The target is electron transfer flavoprotein subunit beta from Gammaproteobacteria.

Target sequence: MKVLVSVKRAIDYNVRIQIKPDGSGVVENGVKHSMNPFDEIAVEQAMRWKEAGSADEVVAVTIGPEAAKEQLRSALAFGCDRAIHVKTDEPVQPLTAARVFEALAKKEEPKVFLMGKQAIDDDSNQTGQMTAALLEWPQATFASEIELDGETAKVTREIDAGLETLDIDLPGVITADLRLNEPRYLKLPDIMKAKKKPIEDTSLDDLGVERAAMLETVKTMAPPQRGGGIKVESVDELVSKLKEKGLL

Starting minibinder sequence: SEARDIVKLLKSNLRNGFYTIATTKSRALREEILREVRATGDPALQRAVSASAEGGRYTITLDPRLAH

All structures and binding effects here are model predictions, and experiments might show something different.

Do L9F and I21V together strengthen the binder's hold on the target? Yes, they strengthen predicted binding. In the binder's first helix, L9 lies against target M130 and A133, while the larger phenylalanine also reaches Q126, Q129, V218 and T220. In the first strand, V21 keeps the backbone hydrogen bond to target K219 but trades contact with M221 for V239. Fuller packing may help, though neither substitution can be credited alone. This design becomes the current lead.

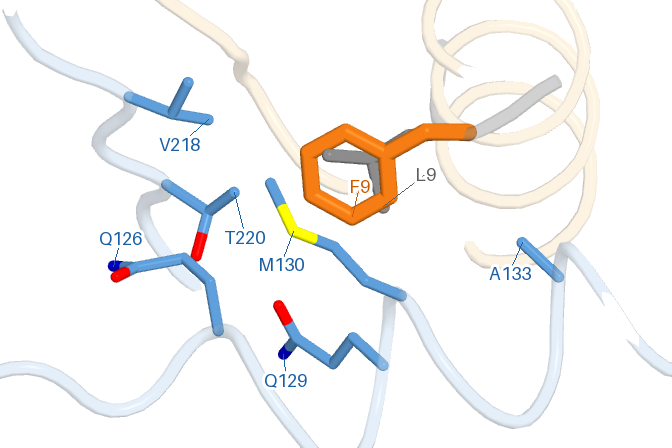
L9F near target Q129, M130, A133, V218 and T220, with the old side chain gray, the new one orange and target residues blue. Throughout, dashed lines are the polar contacts of just the one model drawn; the text follows the consensus of the predictions, so the two can differ.

Is the N13S design predicted to improve on the current lead? Yes, it is an improvement. In the first helix, N13 only grazes target T220, and the shorter serine makes no lasting contact. Binder N16 gains contact with target Q139, while binder Y19 loses P224. These shifts do not clearly explain the gain. N13S is carried forward.

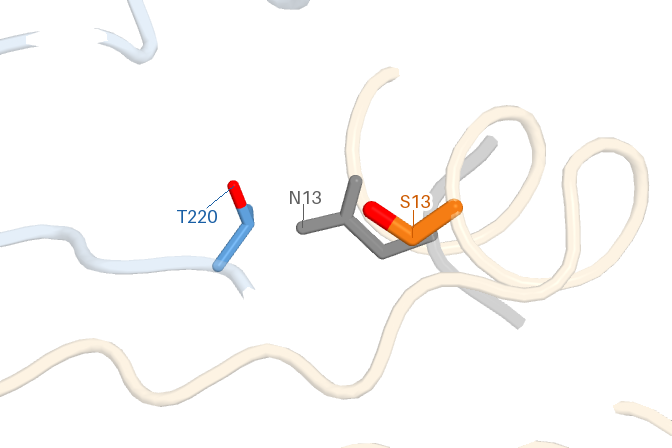
N13S beside target T220.

What does Y19M do to binding? Nothing notable; predicted binding holds steady. In the first strand, Y19 pairs with the backbone of target M221 and rests against M221 and L238. Methionine keeps the backbone bond and rests against P224 and L238, so a flexible nonpolar chain seems able to replace the ring. The current lead keeps Y19.

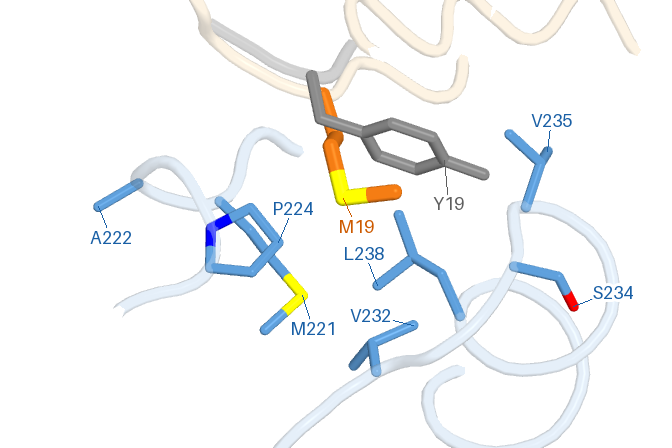
Y19M among target M221, P224 and L238.

Does A22L strengthen, weaken or preserve binding, as best we can estimate? It preserves it, by this prediction. A22, in the first strand, only brushes target L215, T217 and V218. Leucine settles against V218, but the added nonpolar contact brings no evident benefit. Alanine stays.

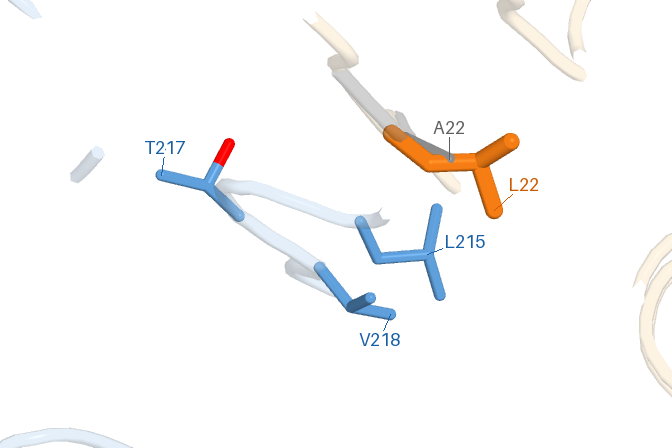
A22L near target L215, T217 and V218.

Does the design with F9Y and P64D represent an improvement in binding? No, it is a large predicted regression. Tyrosine keeps most of phenylalanine's packing and adds hydrogen bonds to target Q129 and T220, while binder T23 loses one to target T217. Loop position 64 has no stable target contact as either residue. A partly buried hydroxyl may cost more than its bonds repay, or losing proline may unsettle the loop; this design cannot separate the two. Both substitutions are dropped.

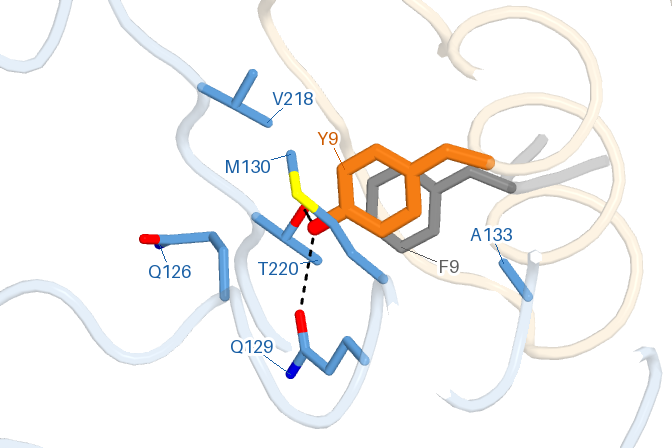
F9Y among target Q129, M130, A133, V218 and T220.

Does F9L strengthen the binder's hold? No, predicted binding stays roughly where it was. Leucine retains target M130 and A133 but gives up Q129, V218 and T220. The ring's extra reach therefore seems dispensable here, which cautions against crediting the first design's gain to phenylalanine alone. The current lead retains F9.

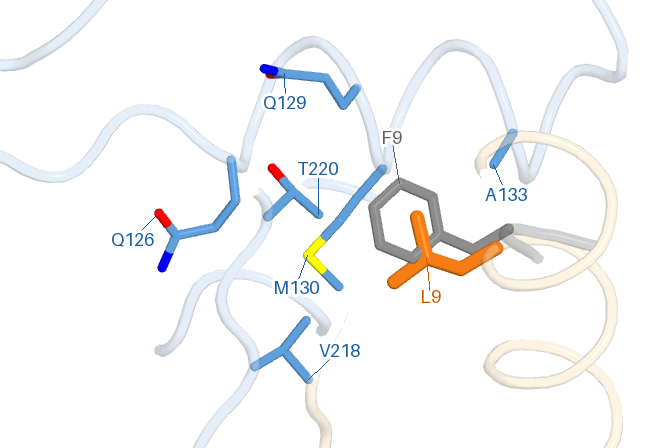
F9L near target Q129, M130, A133, V218 and T220.

Would Y19Q be expected to improve on the current lead? No, the two are roughly equal. Glutamine loses tyrosine's contact with target L238 but still touches M221 and bonds to its backbone. Since tyrosine, methionine and glutamine fare alike, the backbone pairing probably matters more than the side chain. Y19 remains.

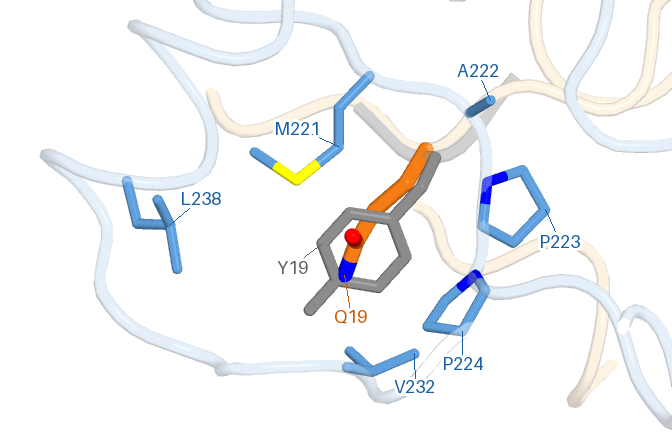
Y19Q near target M221 and L238.

What does L29I do to binding? It strengthens predicted binding. Both side chains, in the second helix, lie against target M214. The differences appear nearby: binder E2 gains contact with target R99 and A213, and binder A3 with M214. Meanwhile, E2 loses its hydrogen bond to target L215, binder D5 leaves L95, and binder S26 leaves M214. Isoleucine's branching may reseat the start of the first helix around this target loop. L29I joins the current lead.

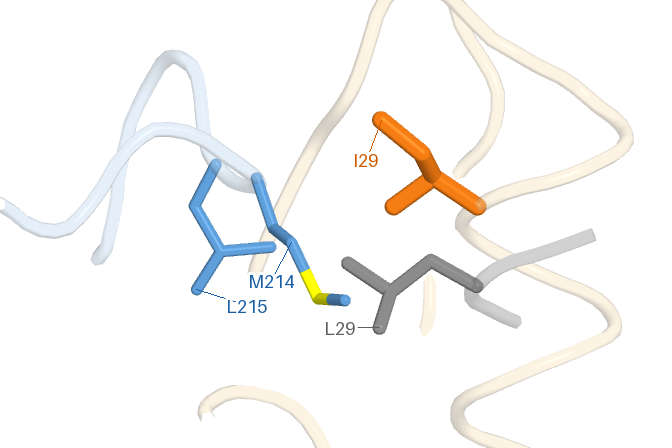
L29I beside target M214 and L215.

Is A22V estimated to strengthen, weaken or preserve binding? It weakens it, by this estimate. Valine adds target V218 to alanine's contact with L215, but the contacts just gained by binder E2 and A3 disappear. Leucine was tolerated in an earlier lead, so size alone is an unlikely cause; branching close to the backbone may fit poorly here. A22 is kept.

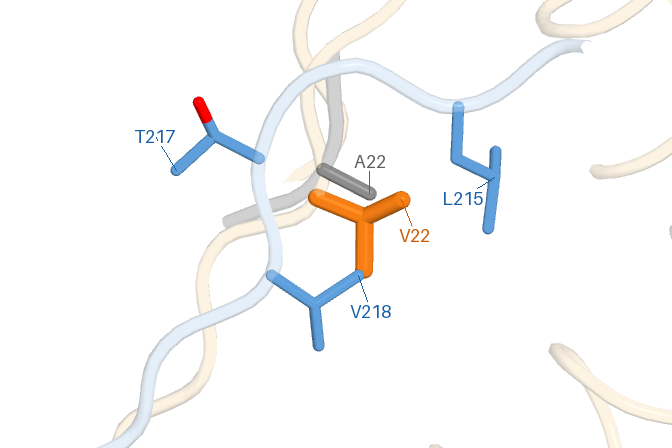
A22V near target L215, T217 and V218.

Does the design with Y19M and R57E represent an improvement? No; predicted binding is neither better nor worse. Methionine keeps the backbone bond to target M221 and contact with P223, exchanging P224 for L238. In the third strand, R57E removes a salt bridge to target E216 and leaves no lasting contact. That bridge appears dispensable, though compensation by methionine cannot be excluded. Neither substitution is adopted.

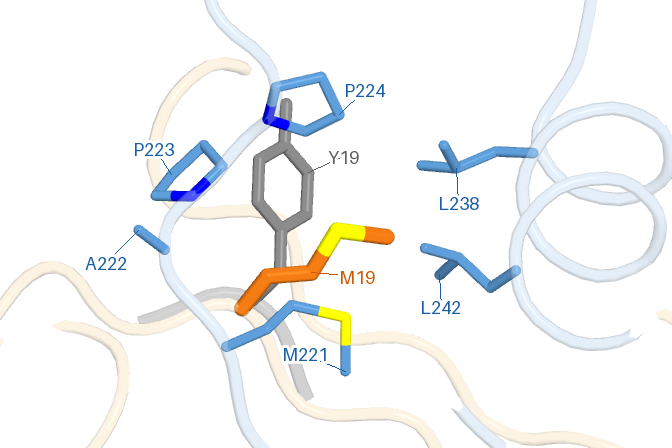
Y19M among target M221, P223, P224 and L238.

Do V21I and I29L together strengthen the binder's hold? No, predicted binding gets weaker. Both restore starting residues, and their direct contacts are unchanged: position 21 bonds to the backbone of target K219, and position 29 touches M214. However, binder E2 loses target R99 and A213, and binder A3 loses M214. This mirrors the L29I design, so undoing that substitution could suffice, leaving the role of V21I uncertain. The current lead keeps V21 and I29.

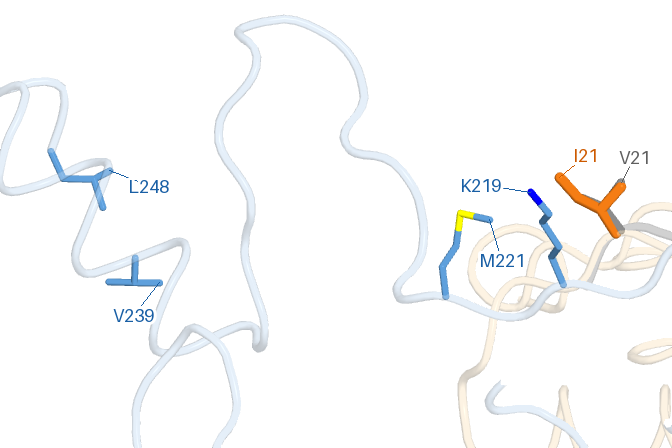
V21I near target K219, M221, V239 and L248.

Is the E2L design predicted to improve on the current lead? No, it is a large step backward. At the start of the first helix, E2 touches target L95, R99 and A212 through M214, and hydrogen-bonds to the backbone of A213 and M214. Leucine makes neither bond and touches only L215, while binder A3 and I6 lose M214. Glutamate probably anchors the helix by accepting bonds from the loop's backbone, with the positive R99 nearby, a job a hydrocarbon side chain cannot do. E2 stays.

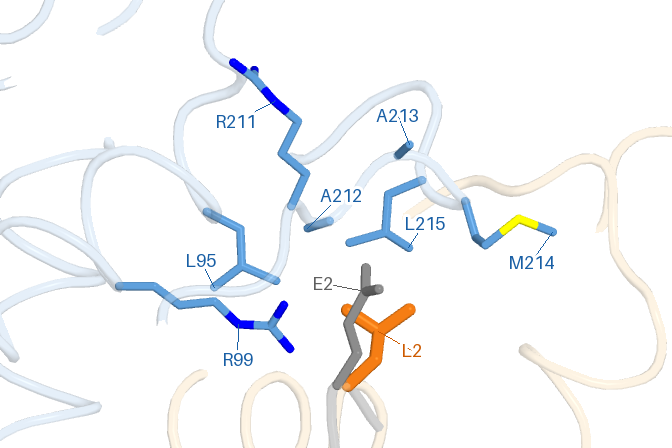
E2L near target L95, R99 and the loop from R211 to L215.

What does T59L do to binding? It strengthens predicted binding. In the third strand, T59 has no stable target contact, whereas leucine reaches L248 at the end of the target chain. Binder V21 also gains target L242, and binder Y19 gains S234. The longer nonpolar side chain plausibly extends hydrophobic packing over the target's last helix and tail. T59L enters the current lead.

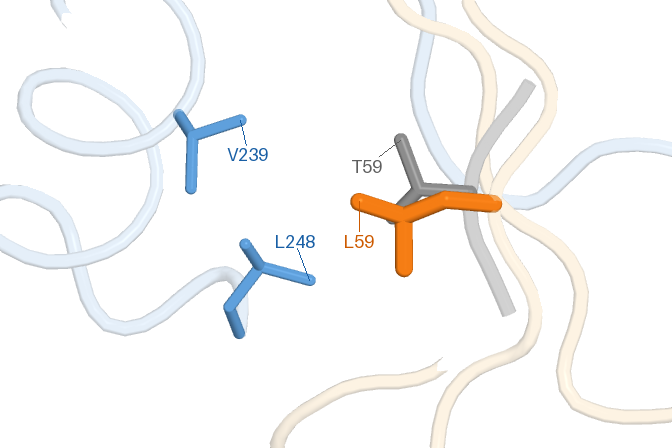
T59L near target V239 and L248.

By our best estimate, does T24V strengthen, weaken or preserve binding? It preserves it, in this prediction. In the first strand, T24 hydrogen-bonds to the backbone of target M214. Valine has a similar shape but no hydroxyl, and only skims M214, L215 and E216. Binder K25 also loses its salt bridge to target E216, so neither polar contact looks essential. T24 is retained.

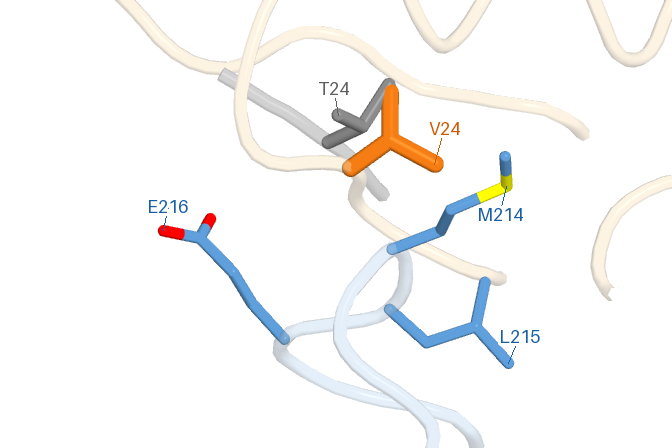
T24V beside target M214, L215 and E216.

Does the T23V design represent an improvement in binding? No; it is predicted to be neither better nor worse. Valine preserves the first strand's backbone pairing with target E216 and T217. It loses threonine's additional hydrogen bond to the T217 backbone but rests against T217 and L248, perhaps an even exchange. The current lead keeps T23.

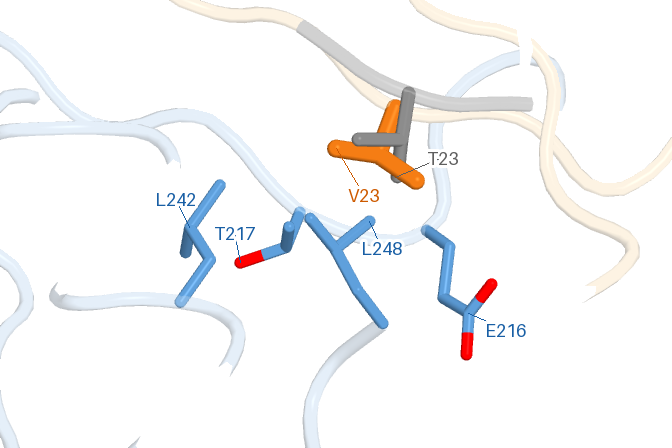
T23V near target E216, T217, L242 and L248.

Does I29W strengthen the binder's hold? No, predicted binding stays about the same. Tryptophan adds target L215 to isoleucine's contact with M214, but binder E2 loses R99, A3 loses M214, and I6 loses L95. The large ring's extra packing may offset those losses without yielding a net gain. I29 stays.

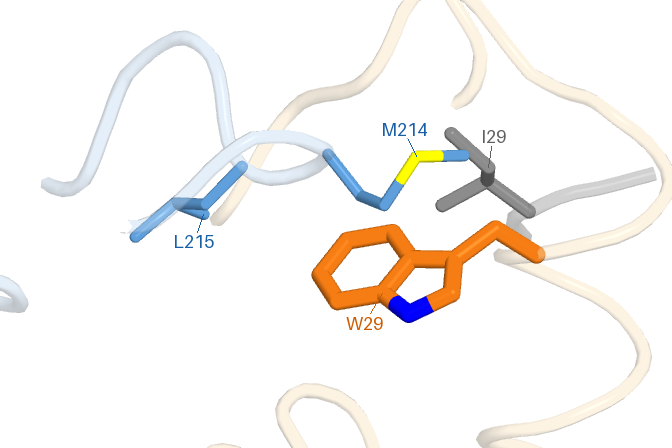
I29W beside target M214 and L215.

The best design overall carries L9F, N13S, I21V, L29I and T59L. It is predicted to bind far better than the starting design, and its interface is modelled with confidence.

Final sequence: SEARDIVKFLKSSLRNGFYTVATTKSRAIREEILREVRATGDPALQRAVSASAEGGRYLITLDPRLAH

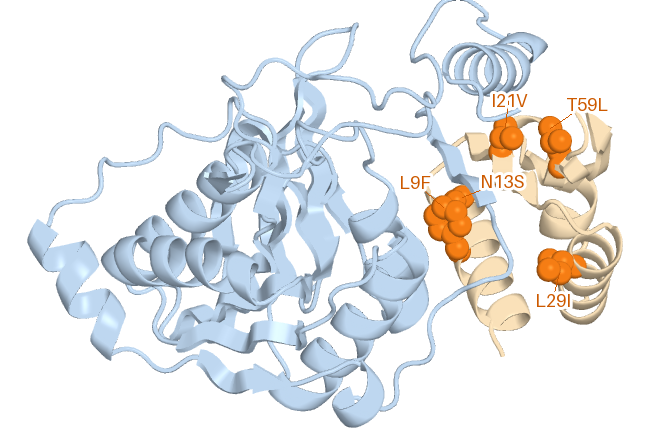
The whole final complex, with the target pale blue, the binder pale orange and side chains that differ from the start as orange spheres.

The predictions favor a binder whose first strand pairs, through positions 19, 21 and 23, with the backbone of target M221, K219, T217 and E216. Side chains at binder positions 19, 23 and 24 have some freedom. They also favor glutamate at binder position 2, bonded to the backbone of target A213 and M214.

Around these anchors, the favored side chains are nonpolar: phenylalanine or leucine at binder position 9 against target M130 and A133, isoleucine or tryptophan rather than leucine at 29 against M214, and leucine at 59 against L248. Valine at 21 sits well against target L238, V239 and L242, though it is never tested alone. Serine is preferred to asparagine at 13, for unclear reasons.

The predictions argue against leucine at binder position 2, valine at 22, and the combination of F9Y with P64D. Individual salt bridges to target E216 seem to matter little, and a side chain that simply touches more of the target does not reliably improve predicted binding.